User: The target is the beta subunit of an aromatic-ring-hydroxylating dioxygenase from Gammaproteobacteria: MSRAGLLAAGSELLYREGYYLDRQQWQDWLALYTTDCELWAPSWIGEHRQITDPQSEISLLYLAGHGRLLERVERFVSGASPASVPLPRTCHQVSNILLLDHAQGRMTLHSAFRVDYFHQKKTGAFFGHYEHRLVAHGEAWRIAGKRITLMNDFIPTVLDLYHV

The starting design is a 68-residue minibinder: SRKIRLLKEFIRKDLKPFTTEKMIEAAVGFVERNAGNDIDTLVEIVWLDVGTNAEVTRAFEKAIEKLQ

Where do they meet?

Reply: Binder helices 2 and 3 and their connecting loop lie against target loops around Ser43 to Ile45, Ser56 to Leu60 and Ile155 to Val158, and beside the target's helical Arg72 and Arg75. All structures and effects on binding here are computed, not measured.

User: The first step is p.Leu48Gly, in binder helix 3. What happens?

Reply: Leu48 rests against target Arg72 and Arg75. Removing its side chain is predicted to be neutral, so the starting design remains the current lead. Glycine only grazes Arg72, suggesting that this packing contributes little.

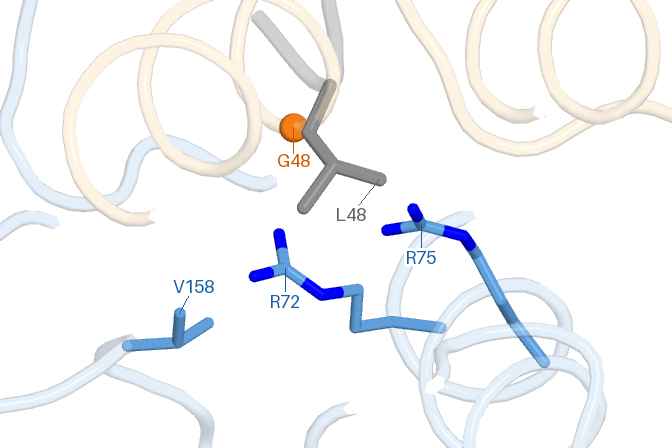
The p.Leu48Gly site beside target Arg72, Arg75 and Val158, with the old side chain gray, the new residue orange and the target's residues blue. Throughout, dashed lines are the polar contacts of just the one model drawn; the discussion ignores those that don't recur across predictions.

User: What about p.Asp49Asn, next door?

Reply: Asp49 sits against target Ile58. The mutation is predicted to be strongly beneficial and enters the current lead. Asn49 keeps that contact and adds a hydrogen bond to the backbone of target Ser59. The amide probably suits this loop because it can donate a hydrogen bond and avoids burying a charge.

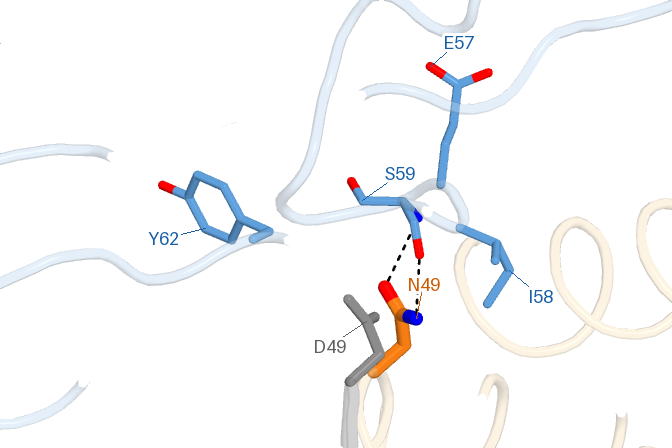
Binder p.Asp49Asn with target Glu57, Ile58, Ser59 and Tyr62.

User: And p.Ala26Ser, in helix 2?

Reply: Ala26 touches target Glu57. This step is predicted to be beneficial, so the current lead now carries Ser26 and Asn49. Serine retains the contact and hydrogen-bonds to the backbone of target Ile58, while binder Met23 and Arg33 gain bonds to the target backbone at Ser56 and Trp44. A small hydroxyl seems to help seat the helix.

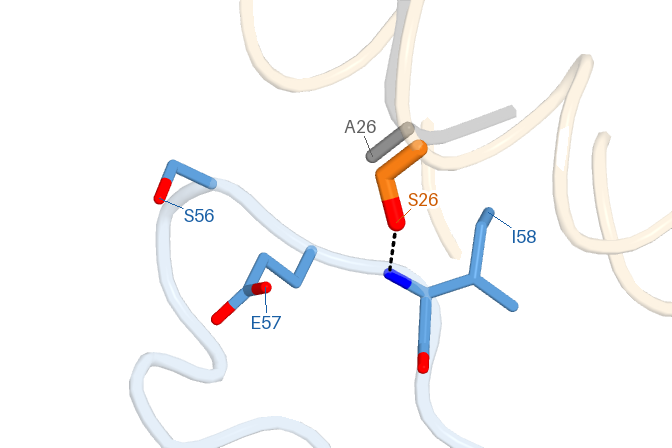
Binder p.Ala26Ser beside target Ser56, Glu57 and Ile58.

User: How does p.Asn37Trp fare in the connecting loop?

Reply: Asn37 lies against target Ile155 and hydrogen-bonds to its backbone. The predicted effect is neutral, and the mutation is not kept. Tryptophan covers target Leu60, Asp153, Phe154 and Ile155, perhaps trading the bond for packing of similar value.

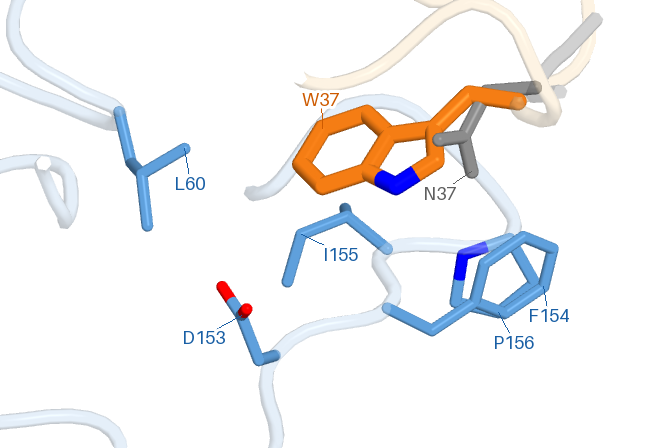
Binder p.Asn37Trp with target Leu60 and Asp153 to Pro156.

User: What does p.Thr41Val do in helix 3?

Reply: Thr41 contacts target Thr157 and Val158. Valine is predicted to be neutral, leaving the current lead unchanged. It meets the same residues with a similar shape, so the hydroxyl appears dispensable.

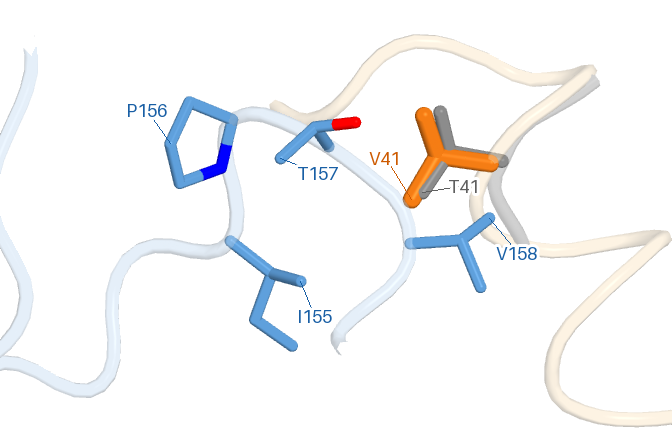
Binder p.Thr41Val beside target Ile155 to Val158.

User: And p.Ile45Ser, one turn along?

Reply: The binder's Ile45 leans on target Val158. This mutation is predicted to be deleterious and is dropped. Serine hardly reaches Val158, and binder Ala27 and Phe30 lose contact with target Ile58 and Ser43, respectively. Losing the branched side chain may alter how both helices sit.

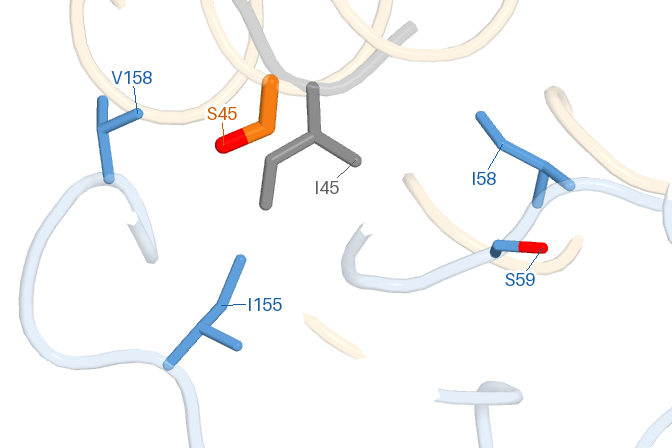
Binder p.Ile45Ser among target Ile58, Ser59, Ile155 and Val158.

User: What comes of combining p.Asn37Phe/p.Glu44Ser/p.Val46Ile/p.Trp47Arg?

Reply: Asn37 bonds to target Ile155. In helix 3, Glu44 forms a salt bridge with target Arg75 and touches Val158, Val46 grazes target Ile58, and Trp47 rests on Arg75. Together the mutations are predicted to be neutral, and none is kept. Phe37 covers target Phe154 and Ile155, Ser44 loses the bridge, Ile46 changes little, and Arg47 puts a like charge near Arg75. New packing may offset the poorer electrostatics.

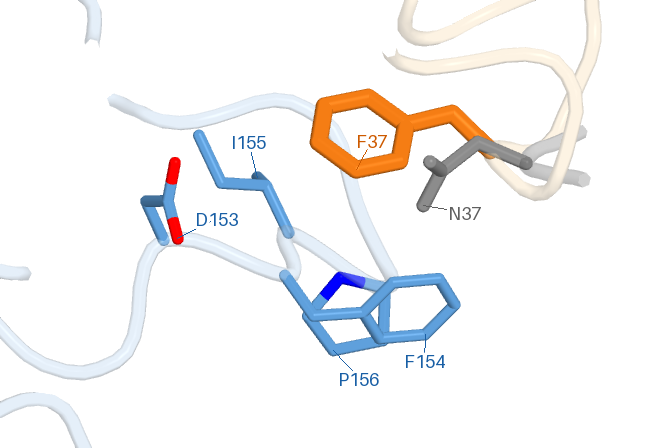
Binder p.Asn37Phe beside target Asp153 to Pro156.

User: How about p.Met23Lys, in helix 2?

Reply: Met23 lies along target Ser56, Glu57 and Ile58, sharing a backbone hydrogen bond with Ser56. The prediction is neutral, so methionine stays. Lysine keeps the Ser56 interactions and bonds to the backbone of target Gln55, which may compensate for its reduced packing.

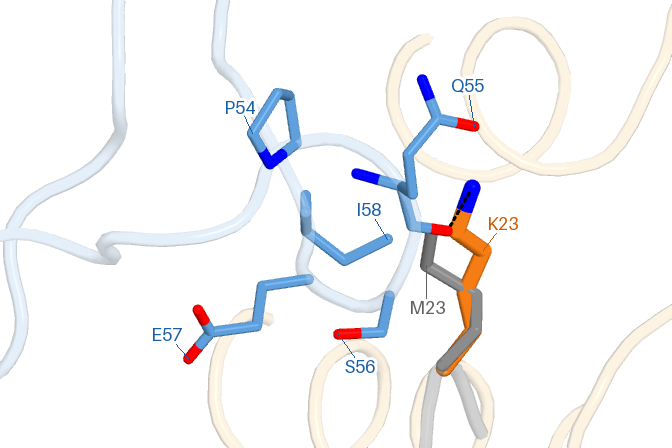
Binder p.Met23Lys along target Pro54 to Ile58.

User: What happens with p.Ile45His?

Reply: Binder Ile45 contacts target Val158. Histidine is predicted to be deleterious and is not adopted. It touches target Leu60 and bonds to the Ser59 backbone, while binder Asn49 loses its own bond there. The two side chains may compete for one partner.

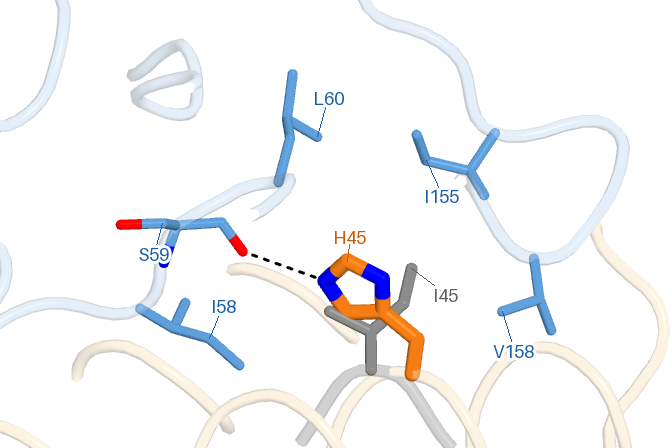
Binder p.Ile45His with target Ile58 to Leu60, Ile155 and Val158.

User: And p.Ala27Gln/p.Arg33Gly/p.Glu44Pro/p.Leu48Ser, across helices 2 and 3?

Reply: Ala27 touches target Ile58, and Arg33 meets target Ile45 and bonds to the Trp44 backbone. Glu44 pairs with target Arg75, while Leu48 skims target Arg72 and Val158. The set is predicted to be deleterious and is discarded. Gln27 still meets Ile58 and Ser48 grazes Arg72, but Gly33 has no stable contact and Pro44 loses the salt bridge. Glycine and proline could also destabilize the helices, though no single cause is isolated.

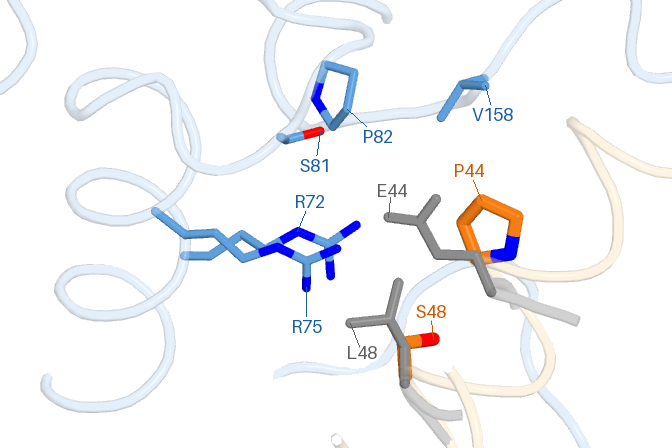
Binder p.Glu44Pro/p.Leu48Ser near target Arg72, Arg75, Ser81 and Val158.

User: What does p.Asn37Arg give?

Reply: Asn37 holds the backbone of target Ile155. Arginine is predicted to be neutral, and the current lead stands. Both packing and backbone bond move to target Phe154, suggesting that this loop position has several comparable options.

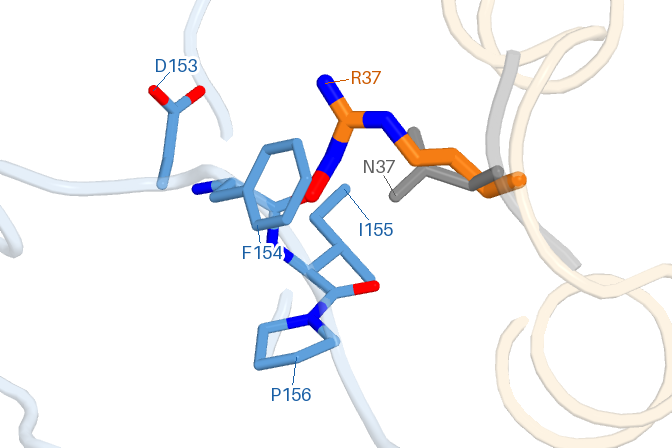
Binder p.Asn37Arg beside target Asp153 to Pro156.

User: What about p.Lys22Ile/p.Phe30Tyr/p.Asn34Val/p.Asn37Val, in helix 2 and the loop?

Reply: Lys22 touches target Ser56, and Phe30 nestles among target Ser43, Ile58, Leu60 and Ile155. Asn34 brushes that same Ile155, and Asn37 bonds to it. This step is predicted to be strongly deleterious and is rejected. The binder cannot be placed reliably, so contacts offer no explanation. A tyrosine hydroxyl crowding a largely nonpolar patch is only one possibility.

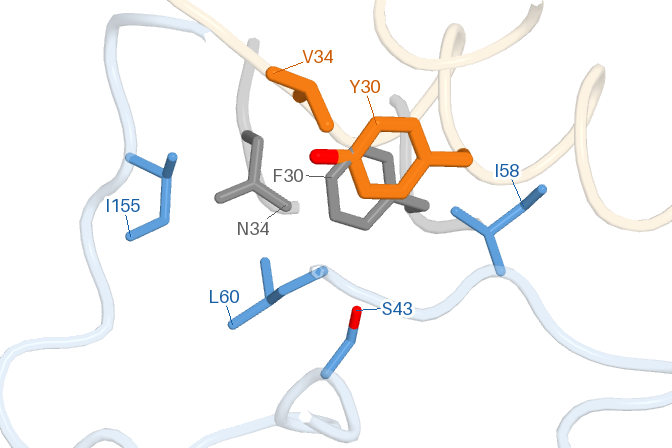
Binder p.Phe30Tyr/p.Asn34Val with target Ser43, Ile58, Leu60 and Ile155.

User: How does p.Asn49Ser compare with the current lead?

Reply: Asn49 touches target Ile58 and bonds to the Ser59 backbone. Serine is predicted to be strongly deleterious, so asparagine stays. Ser49 makes the bond without the packing, whereas the original aspartate packed without the bond. The position appears to need both.

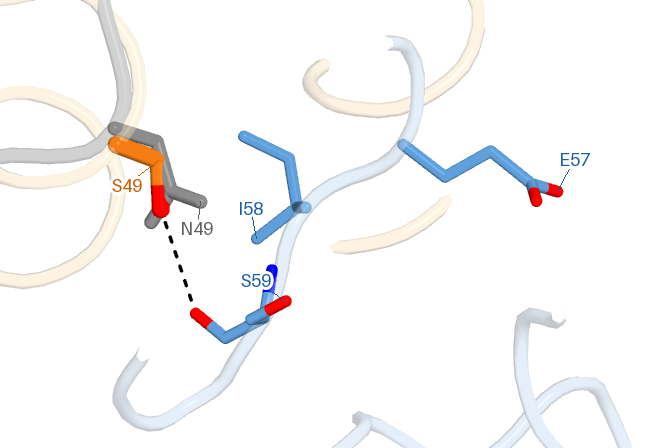
Binder p.Asn49Ser beside target Glu57, Ile58 and Ser59.

User: And p.Met23Arg/p.Ser26Ala/p.Thr52Ser/p.Glu55Lys?

Reply: Met23 and Ser26 grip target Ser56 to Ile58, while the binder's loop residue Thr52 and helix 4 residue Glu55 make no lasting contact. The predicted outcome is strongly deleterious, and nothing carries forward. Arg23 bonds to the target backbone at Pro54 and Gln55, Ala26 loses the Ile58 bond, Ser52 grazes target Arg68, and Lys55 stays clear. Undoing the earlier gain at position 26 probably explains part of this.

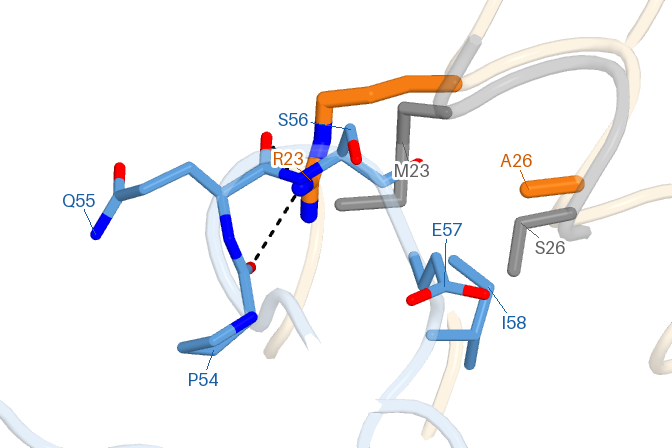
Binder p.Met23Arg/p.Ser26Ala along target Pro54 to Ile58.

User: What follows from p.Met23Thr/p.Ser26Thr/p.Thr41Leu/p.Leu48Ile?

Reply: Met23 and Ser26 hold that same stretch, Thr41 meets target Thr157 and Val158, and Leu48 lightly touches target Arg72 and Val158. Predicted to be strongly deleterious, the combination is set aside. No dependable arrangement of the complex emerges. Extra bulk at position 26 or 41 might interfere, but there are no contacts to confirm it.

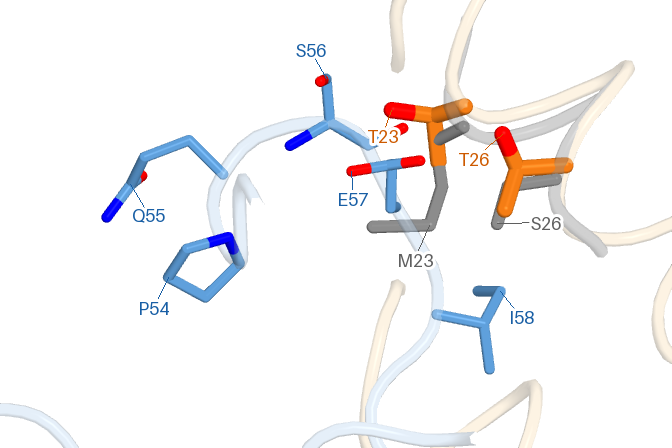
Binder p.Met23Thr/p.Ser26Thr with target Pro54 to Ile58.

User: How about p.Met23Ser/p.Glu44Asp/p.Ile45Leu/p.Leu48Ser?

Reply: Met23 spans target Ser56 to Ile58, Glu44 pairs with target Arg75, binder Ile45 meets target Val158, and Leu48 makes only glancing contacts. These mutations are predicted to be strongly deleterious together and are dropped. Asp44 preserves the salt bridge, but Ser23 scarcely reaches the target, Ser48 loses contact, and Leu45 shifts to target Leu60. Binder Phe30 loses target Leu60 and Ile155, so several packing losses may add up.

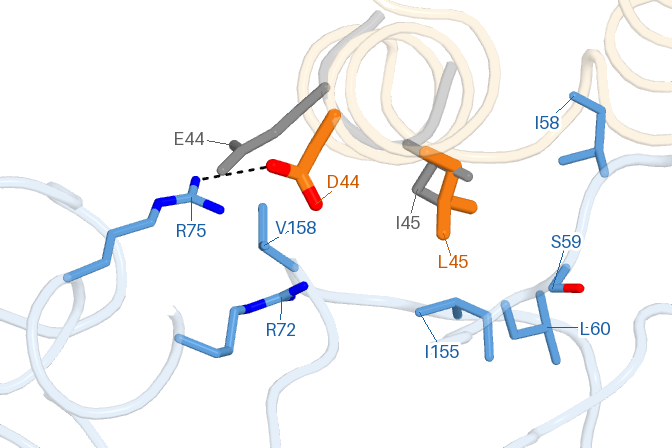
Binder p.Glu44Asp/p.Ile45Leu near target Ile58 to Leu60, Arg75 and Val158.

User: And p.Asn37Trp/p.Val43Ile/p.Glu44Gln/p.Asn53Asp?

Reply: Asn37 bonds to target Ile155 and Glu44 bridges to target Arg75. Binder Val43, in helix 3, and Asn53, in a loop, have no regular target partner. The step is predicted to be neutral, so the current lead holds. Trp37 covers target Leu60, Phe154 and Ile155, Gln44 retains only target Val158, and the other two remain out of contact. The salt bridge again looks replaceable.

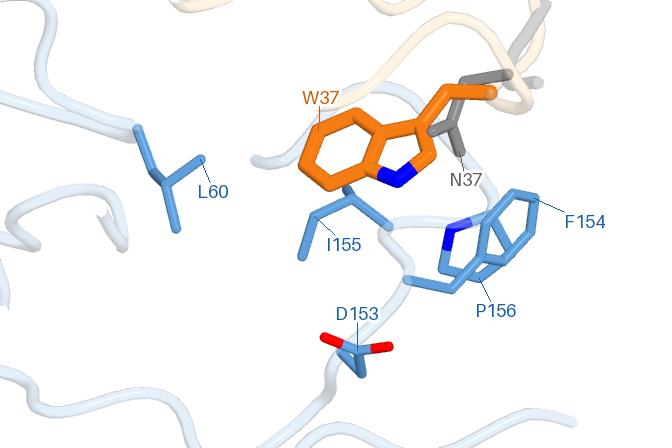
Binder p.Asn37Trp near target Leu60 and Asp153 to Pro156.

User: What does p.Phe30Ile do alone?

Reply: Phe30 reaches from helix 2 to target Ser43, Ile58, Leu60 and Ile155. Replacing it is predicted to be strongly deleterious, and phenylalanine is retained. Isoleucine reaches only Ser43 and Ile58, and binder Arg33 rearranges its contacts. The aromatic ring likely fills the space between target loops better than a shorter, branched chain.

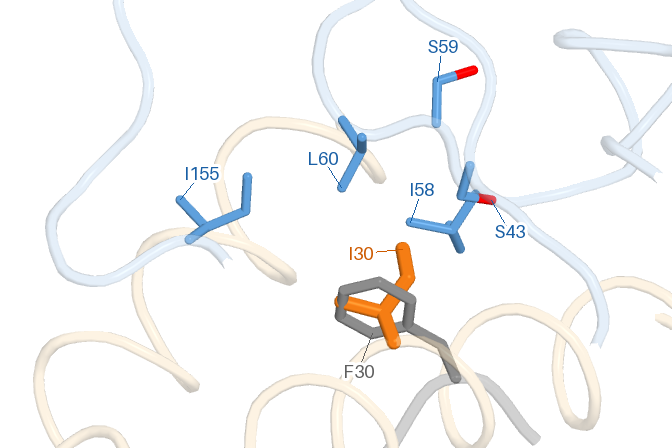
Binder p.Phe30Ile among target Ser43, Ile58 to Leu60 and Ile155.

User: What about p.Leu7Phe/p.Asn37Trp/p.Thr41Val/p.Ile45Thr?

Reply: Leu7, in helix 1, has no stable target contact. Asn37 bonds to target Ile155, Thr41 meets target Thr157 and Val158, and binder Ile45 also touches Val158. The combination is predicted to be beneficial and becomes the current lead.

Phe7 stays off the interface. Trp37 covers target Phe154 along with Leu60 and Ile155, both of which binder Phe30 gives up. Val41 keeps threonine's partners, Thr45 brushes target Ile58 to Leu60, and binder Leu48 settles against target Arg72 and Arg75. Trp37 and Val41 are each neutral alone and the other two are never isolated, so the gain cannot be assigned to one mutation.

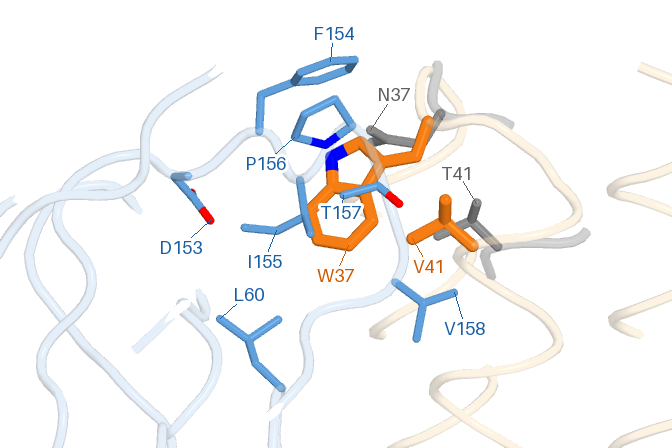
Binder p.Asn37Trp/p.Thr41Val with target Leu60 and Asp153 to Val158.

User: Which design ranks highest overall?

Reply: The one carrying p.Leu7Phe/p.Ala26Ser/p.Asn37Trp/p.Thr41Val/p.Ile45Thr/p.Asp49Asn, which together are predicted to be strongly beneficial relative to the start. Its interface is modelled with confidence, and its sequence is: SRKIRLFKEFIRKDLKPFTTEKMIESAVGFVERNAGWDIDVLVETVWLNVGTNAEVTRAFEKAIEKLQ

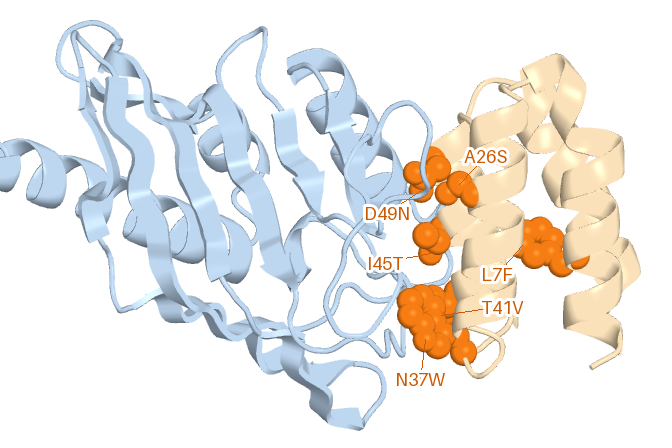
The whole final complex, with the target pale blue, the binder pale orange and side chains that differ from the start as orange spheres.

User: So what does this target want from a binder?

Reply: The predictions favor compact, neutral polar side chains that both pack against the target's Glu57 to Ser59 stretch and hydrogen-bond to its backbone, as binder Ser26 and Asn49 do. They also favor phenylalanine at binder position 30, with Met23, Ala27 and Val46 helping it surround target Ile58.

Binder positions 37 and 41 are more permissive, with tryptophan and valine covering target Leu60, Phe154, Ile155, Thr157 and Val158 in the best design. Position 45 seems to suit a beta-branched residue, isoleucine or threonine, while the Leu48 side chain and Glu44 salt bridge appear less important.

The predictions argue against aspartate or serine at binder position 49, alanine at 26, isoleucine at 30, and serine or histidine at 45. A new hydrogen bond is not expected to help if it displaces an existing one and costs packing nearby.